# Side-chain requirements of a minibinder against a DUF1456 family protein

A surface that mixes charged and nonpolar groups sets a binder two tasks: to cover the nonpolar atoms, and to compensate the polar ones for the water they lose. The site studied here, on a bacterial DUF1456 family protein, is such a surface. Its helices and loops are rich in arginine and lysine, interspersed with acidic and hydrophobic residues.

Target sequence: MTNNDILRRLRYALSISNDQMVDMFAKGNLTVTHAQLHGWLIKEAEEGEEQEAGFAACPDSALSQFLDGFILVRRGAREDAPAQVIPNRINNNMILRKLRIGLNFKEEDMLGTLKLAHFNLSKSELSALFRSRDHKHYQDCGDQILRNFLIGLTAKYRG

Starting minibinder of 64 residues: MTKEEREFEEFKEEVGAKYDLVKDIKINDNYFAFLQWVEAGNRANAERVGKKFLEEVEKAQAEQ

Here is the predicted structure of the unmutated complex.
Amino acid sequence: MTNNDILRRLRYALSISNDQMVDMFAKGNLTVTHAQLHGWLIKEAEEGEEQEAGFAACPDSALSQFLDGFILVRRGAREDAPAQVIPNRINNNMILRKLRIGLNFKEEDMLGTLKLAHFNLSKSELSALFRSRDHKHYQDCGDQILRNFLIGLTAKYRG
Amino acid sequence: MTKEEREFEEFKEEVGAKYDLVKDIKINDNYFAFLQWVEAGNRANAERVGKKFLEEVEKAQAEQ
Repeated sequence: MTNNDILRRLRYALSISNDQMVDMFAKGNLTVTHAQLHGWLIKEAEEGEEQEAGFAACPDSALSQFLDGFILVRRGAREDAPAQVIPNRINNNMILRKLRIGLNFKEEDMLGTLKLAHFNLSKSELSALFRSRDHKHYQDCGDQILRNFLIGLTAKYRG
Repeated sequence: MTKEEREFEEFKEEVGAKYDLVKDIKINDNYFAFLQWVEAGNRANAERVGKKFLEEVEKAQAEQ
């Protein structure tokens, strides 16, 4: 699953307009034009498909900045919010955590969203995704979990 | 490993052990802020926010 896929799925699930997406990038300290956003919303062609013109791969740093702006828009400034860190690489654990924070979801909201996609995760399996990376029970979040979370989020808000 | 490094590793373990004890969303915000400071390599802020988290967990548990 690409960063373009994540942006498109989140945009659709939460009915985020193009202007709102540009604002979220800006609040994450990245100025993005509508043309740049358009290129990042185009899906990457699969093998045997023609690539739609205007496609650009959304870099990990830009997705991280978008999600930081998403958090700011939805939660406002938080008293002990950490200084922004803009990584060169972002993994699915970091993506899922930023989504959870911005959505203001507790454990049962996370599990219930996954269940709407018919994906059952135990409390301990979910908890392992949010442990620090050096914790003995830390578990990498696979693409399947993140994809089903976004599917469940769409089901939750659009039907 | 130095004494200071061992103390920070022990602190991180203490914070991690308390993460699942209280399901309050505001308390969990401080846990996520703690993780972010650790990932940024900012020990001073990680300890400050981690201590705030531990105090909130202790307070919440005392009310049960």

At the start, the binder's first helix lies along target residues S127 to H135, its second crosses R97, R100, I101 and F130 and reaches P82, and its third meets E79 and D80. Each round introduces mutations into the running best and is judged against it. All structures and outcomes come from a prediction model and its scoring of the interface, and none has been tested experimentally.

## Round 1: F32I

F32I, in the second helix, is predicted to be harmful. The phenylalanine rests against target R97, R100, I101 and F130, whereas the isoleucine variant cannot be placed with confidence. A shorter, branched side chain probably fails to cover this patch as the flat ring does.

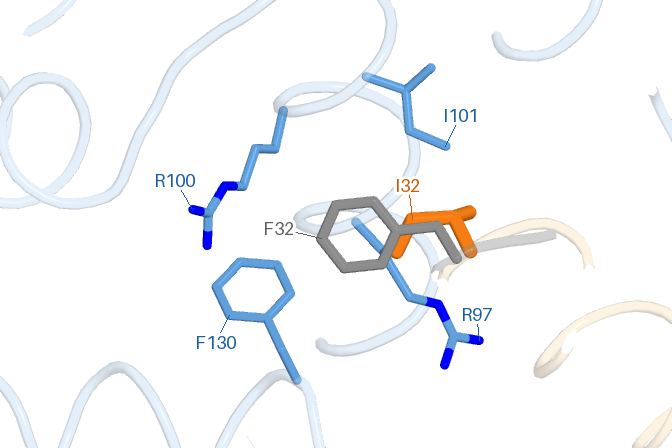
F32I, with the old side chain in gray, the new one in orange, and target R97, R100, I101 and F130 in blue. Here and below, any dashes link polar atoms that lie close in one sampled model; the text follows the consensus of the predictions, so the two can differ.

## Round 2: Q36I

Predicted affinity is also lower with Q36I, one turn further along. Glutamine lies against target P82, but the variant has no reliable pose, so its contacts cannot explain the loss.

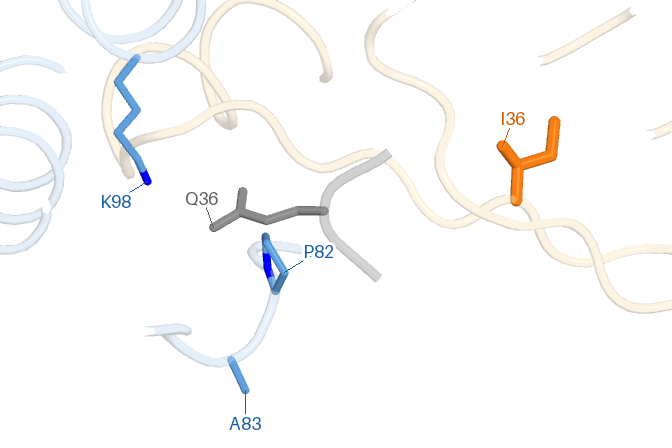
Q36I, overlaid on the earlier design's pose, with target P82, A83 and K98.

## Round 3: E13F, G16S and E39Q

Together, E13F, G16S and E39Q are inferior by the score, and the starting design remains the running best. Originally, binder E13 grazes target H135, the G16 backbone hydrogen-bonds to target R131, and E39 forms a salt bridge with target R97. The variant's placement is uncertain. Neutralizing E39 or crowding the glycine site could each be costly, but their effects are not separated.

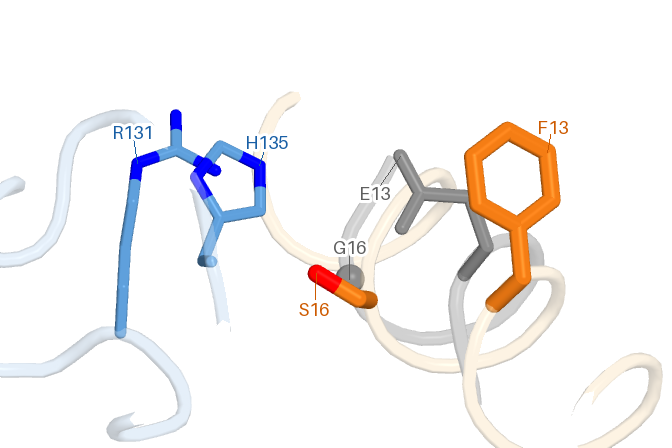
G16S and E13F beside target R131 and H135.

## Round 4: Y19L

With Y19L, in the first helix, predicted affinity is much higher, and the variant becomes the running best. Tyrosine hydrogen-bonds to target R100 and lies against S127 and F130, while leucine only brushes F130.

Elsewhere, binder D20 gains a salt bridge with target R100 and contact with E107, and binder A33 meets target A81. The links from binder G16, K23 and W37 to target R131, E107 and A83, respectively, are lost. Leucine's own contacts do not explain the gain; removing the bulky phenol may let the binder settle more favorably.

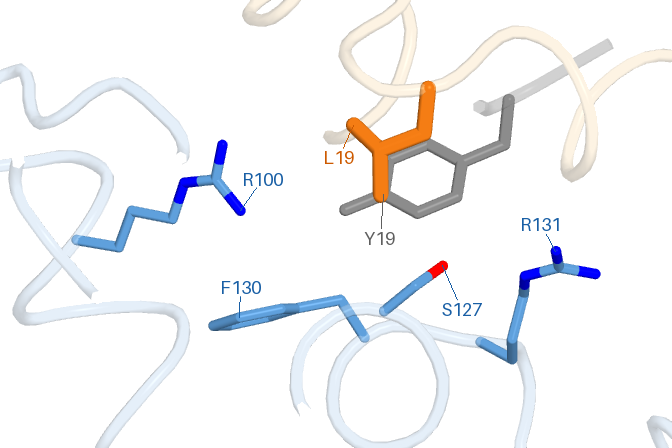
Y19L among target R100, S127, F130 and R131.

## Round 5: I25L

I25L, early in the second helix, is predicted to be harmless but brings no gain, so isoleucine stays. Both isomers rest on target N104 and K106, which suggests that branching matters little here.

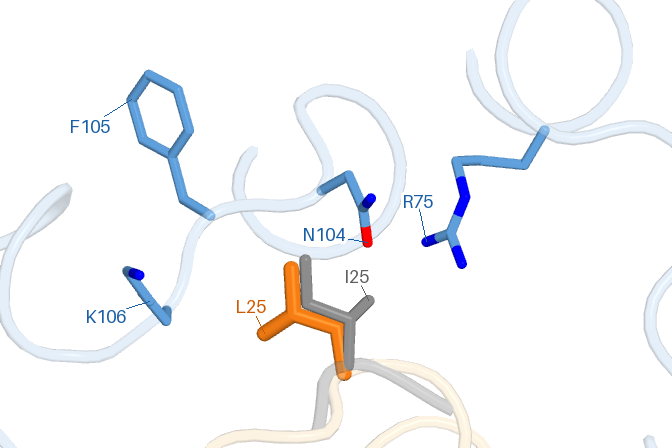
I25L with target R75, N104, F105 and K106.

## Round 6: Q36E, W37Y and N42D

Q36E, W37Y and N42D leave predicted affinity about the same and are not carried forward. At binder position 36, a hydrogen bond to target R78 becomes a salt bridge. Tyrosine preserves tryptophan's hydrogen bond to the target D80 backbone and its contact with P82, but both it and binder A33 lose target A81. Position 42, in a binder loop, makes no steady contact in either form. Better charge pairing may be offset by poorer packing.

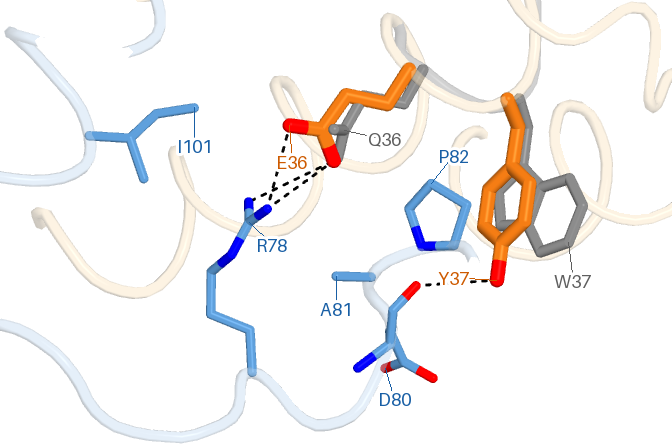
W37Y and Q36E near target R78, D80, A81 and P82.

## Round 7: W37Y, E39G and R48K

The combination of W37Y, E39G and R48K is predicted to be very harmful. In the running best, W37 lies on the target's D80 to P82 loop, while E39 and R48 form salt bridges with target R97 and D80. The model finds no dependable arrangement for the variant. Since W37Y is tolerated in round 6, suspicion falls on the other mutations, particularly glycine, which removes a charge and tends to destabilize helices.

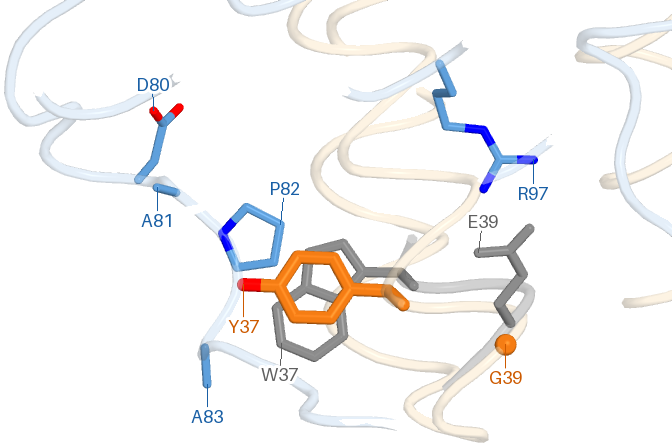
W37Y and E39G with target D80 to A83 and R97.

## Round 8: N28L and Q36E

N28L with Q36E is far superior by the score, and both are carried forward. Binder N28 scarcely reaches target R100, whereas leucine packs against it. Glutamate again turns the hydrogen bond with target R78 into a salt bridge and keeps contact with P82.

In the first helix, G16 regains its bond to target R131 and L19 settles onto target S127 and F130. Binder D20 loses its bridge to target R100 but also leaves the like-charged E107. The neutral result of round 6 hints that N28L matters, although neither mutation is tested alone.

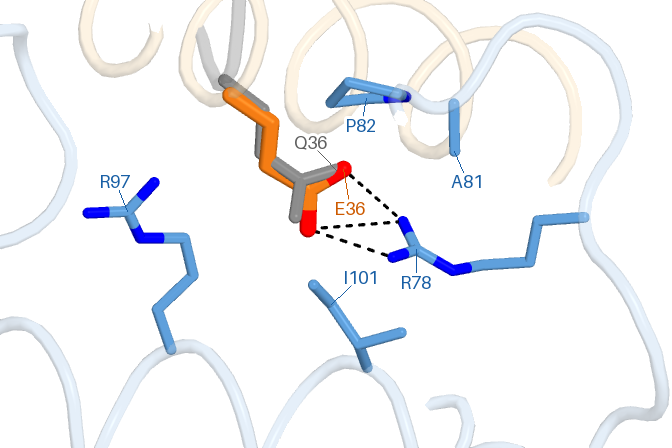
Q36E with target R78, A81, P82, R97 and I101.

## Round 9: A17D

A17D, in the first helix, is predicted to be helpful and joins the running best. Alanine makes only marginal contact with target H135. Aspartate hydrogen-bonds to that histidine and forms a salt bridge with K136, so its carboxylate appears to complement this basic stretch of loop.

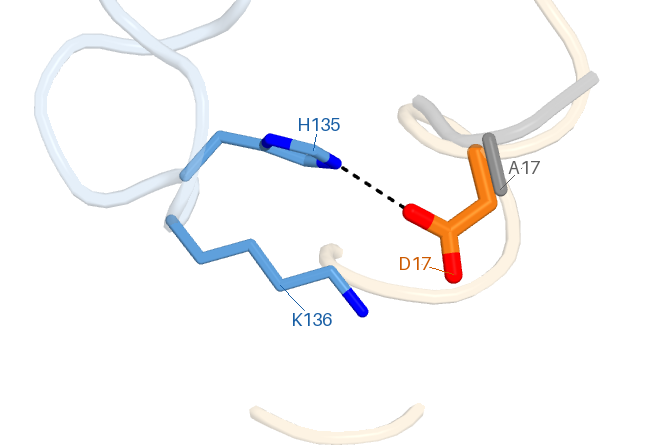
A17D beside target H135 and K136.

## Round 10: L19R

Predicted affinity is much lower with L19R. Arginine keeps leucine's contacts with target S127 and F130 and adds hydrogen bonds to both, but brings a positive charge close to R131. Binder G16 and D17 lose their hydrogen bonds to target R131 and H135, and binder L28 comes away from target R100. Repulsion and disturbed neighbors probably outweigh the new bonds.

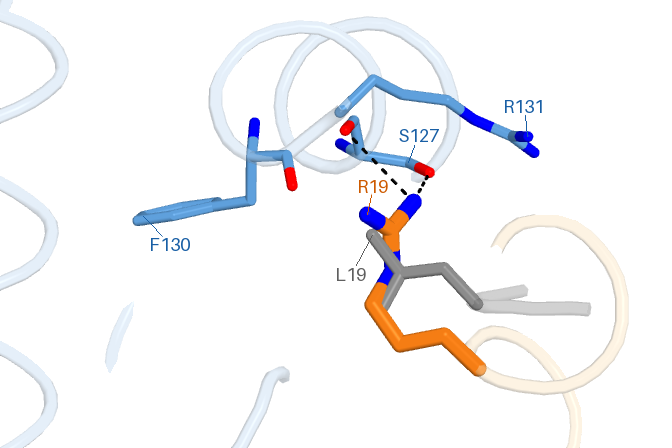
L19R against target S127, F130 and R131.

## Round 11: I25T

I25T is level with the running best by the score and is not adopted. Threonine touches target N104 and K106 as isoleucine does, so this contact seems not to require a fully nonpolar side chain.

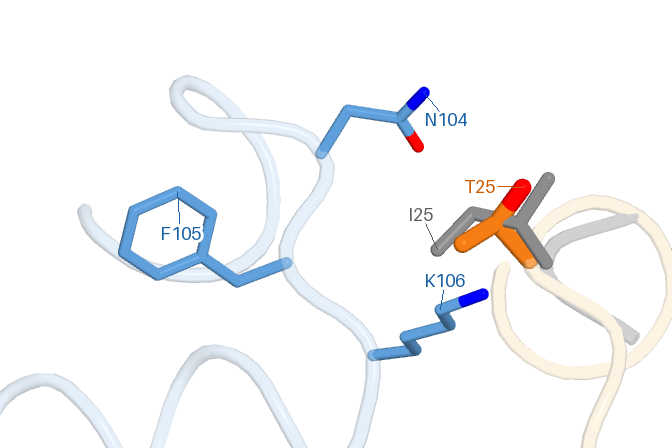
I25T next to target N104, F105 and K106.

## Round 12: E36M and W37T

E36M with W37T is predicted to be harmful. Both new residues still touch target P82, but methionine gives up the salt bridge to R78, and threonine loses the D80 backbone bond and the A81 contact. In the binder's third helix, R48 and V49 also lose contacts with target D80. A new hydrogen bond from binder N30 to target R78 apparently cannot compensate for the looser hold on this loop.

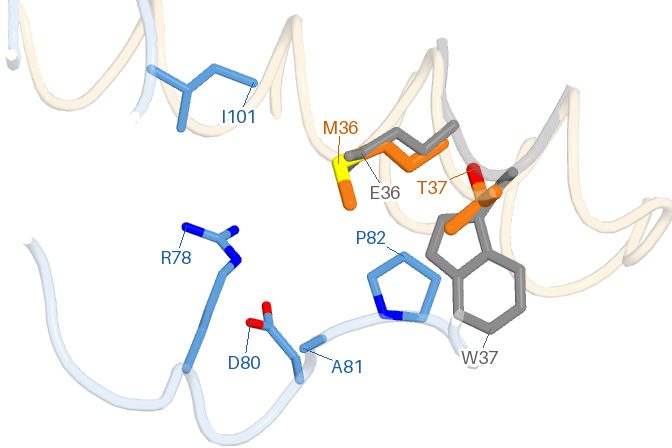
E36M and W37T with target R78, D80, A81 and P82.

## Round 13: L19E

L19E is far inferior by the score. Leucine covers target S127 and F130, whereas glutamate touches and hydrogen-bonds to S127 but leaves F130. Binder D20 also loses its own bond to that serine. Taken with tyrosine and arginine, this suggests that the position suits a moderately sized nonpolar residue better than a hydrogen-bonding one.

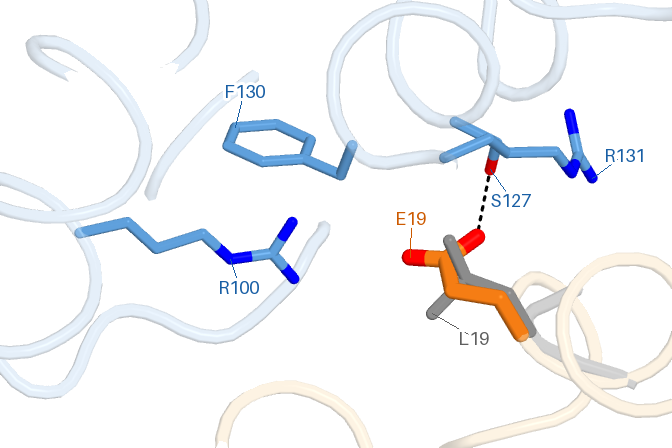
L19E among target R100, S127, F130 and R131.

## Round 14: I25G

I25G is predicted to be harmless, with no gain to carry forward. Glycine loses isoleucine's contact with target N104 and only skims K106, implying that this packing contributes little.

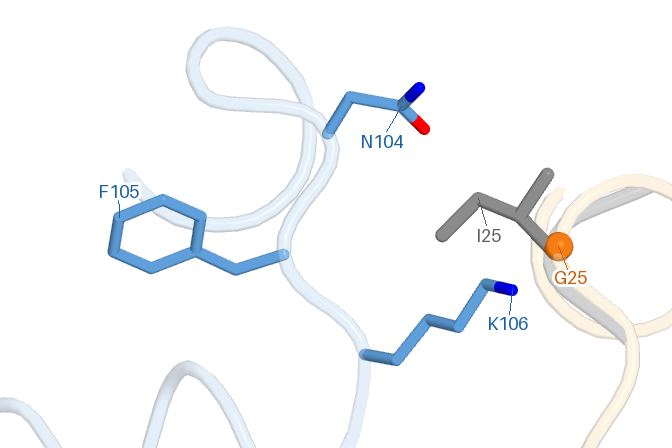
I25G near target N104, F105 and K106.

## Round 15: D17S

With D17S, predicted affinity is lower. Serine gives up aspartate's hydrogen bond to target H135 and salt bridge with K136, and merely grazes the histidine, as alanine does. A small polar group thus seems a poor substitute for the carboxylate.

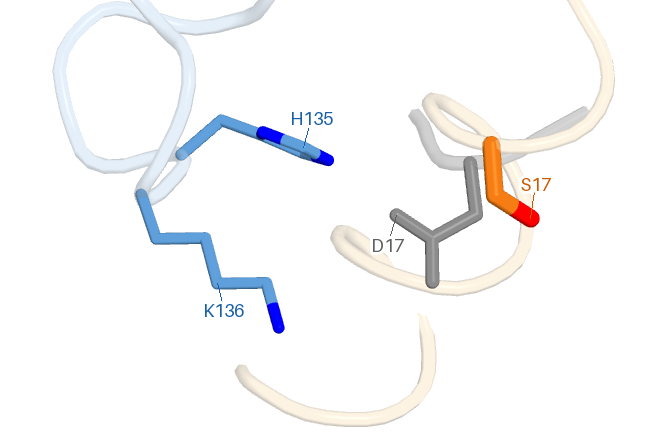
D17S beside target H135 and K136.

## Round 16: E9K, I25L and N30L

E9K, I25L and N30L are together superior by the score and are retained. At binder position 9, a glutamate close to the like-charged target D134 gives way to a lysine that hydrogen-bonds to its backbone. Binder L30 packs against target D80, which asparagine hardly reaches, and L25 keeps the contacts with target N104 and K106. Binder E13 exchanges a salt bridge with target K136 for packing on H135. Because I25L alone is neutral in round 5, the gain probably comes from E9K, N30L or both.

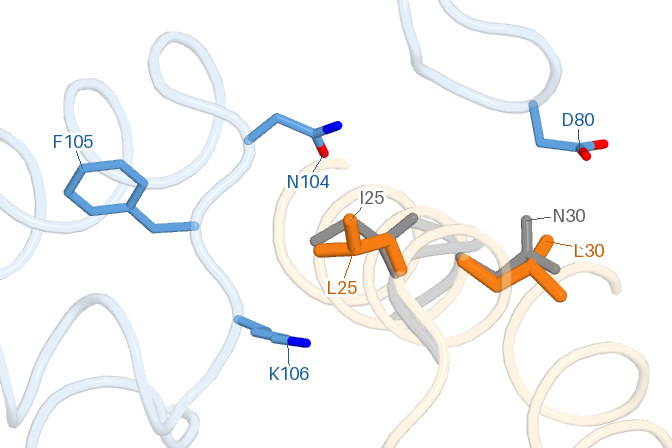
I25L and N30L with target D80, N104, F105 and K106.

## The best design and what the target favors

The best design of the series carries E9K, A17D, Y19L, I25L, N28L, N30L and Q36E. Its interface is modelled with confidence, and its predicted affinity is much higher than that of the start.

Final sequence: MTKEEREFKEFKEEVGDKLDLVKDLKILDLYFAFLEWVEAGNRANAERVGKKFLEEVEKAQAEQ

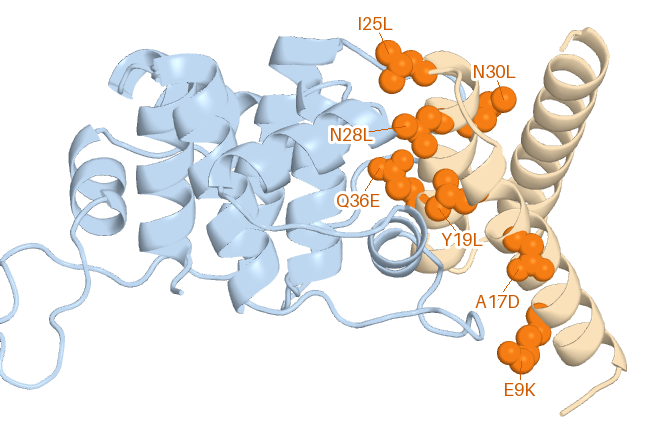
The final complex, with the target in pale blue, the binder in pale orange and side chains that differ from the start as orange spheres.

The predictions favor a nonpolar center, with an aromatic ring at binder position 32 against target R97, R100, I101 and F130, and leucine at 19 against target S127 and F130. Around it, they favor complementary charge, most clearly aspartate at 17 beside target H135 and K136.

Support for other positions comes from combined mutations and is less certain. It points to glutamates at 36 and 39 facing target R78 and R97, tryptophan at 37 and arginine at 48 on the target's D80 loop, leucines at 28 and 30, and lysine at 9 near target D134. Position 25 is permissive, accepting isoleucine, leucine, threonine or glycine.

The predictions disfavor tyrosine or a charged residue at 19, even when it adds hydrogen bonds, as well as isoleucine at 32 or 36, alanine or serine at 17, and combinations that strip away the second helix's salt bridges to target R78 or R97.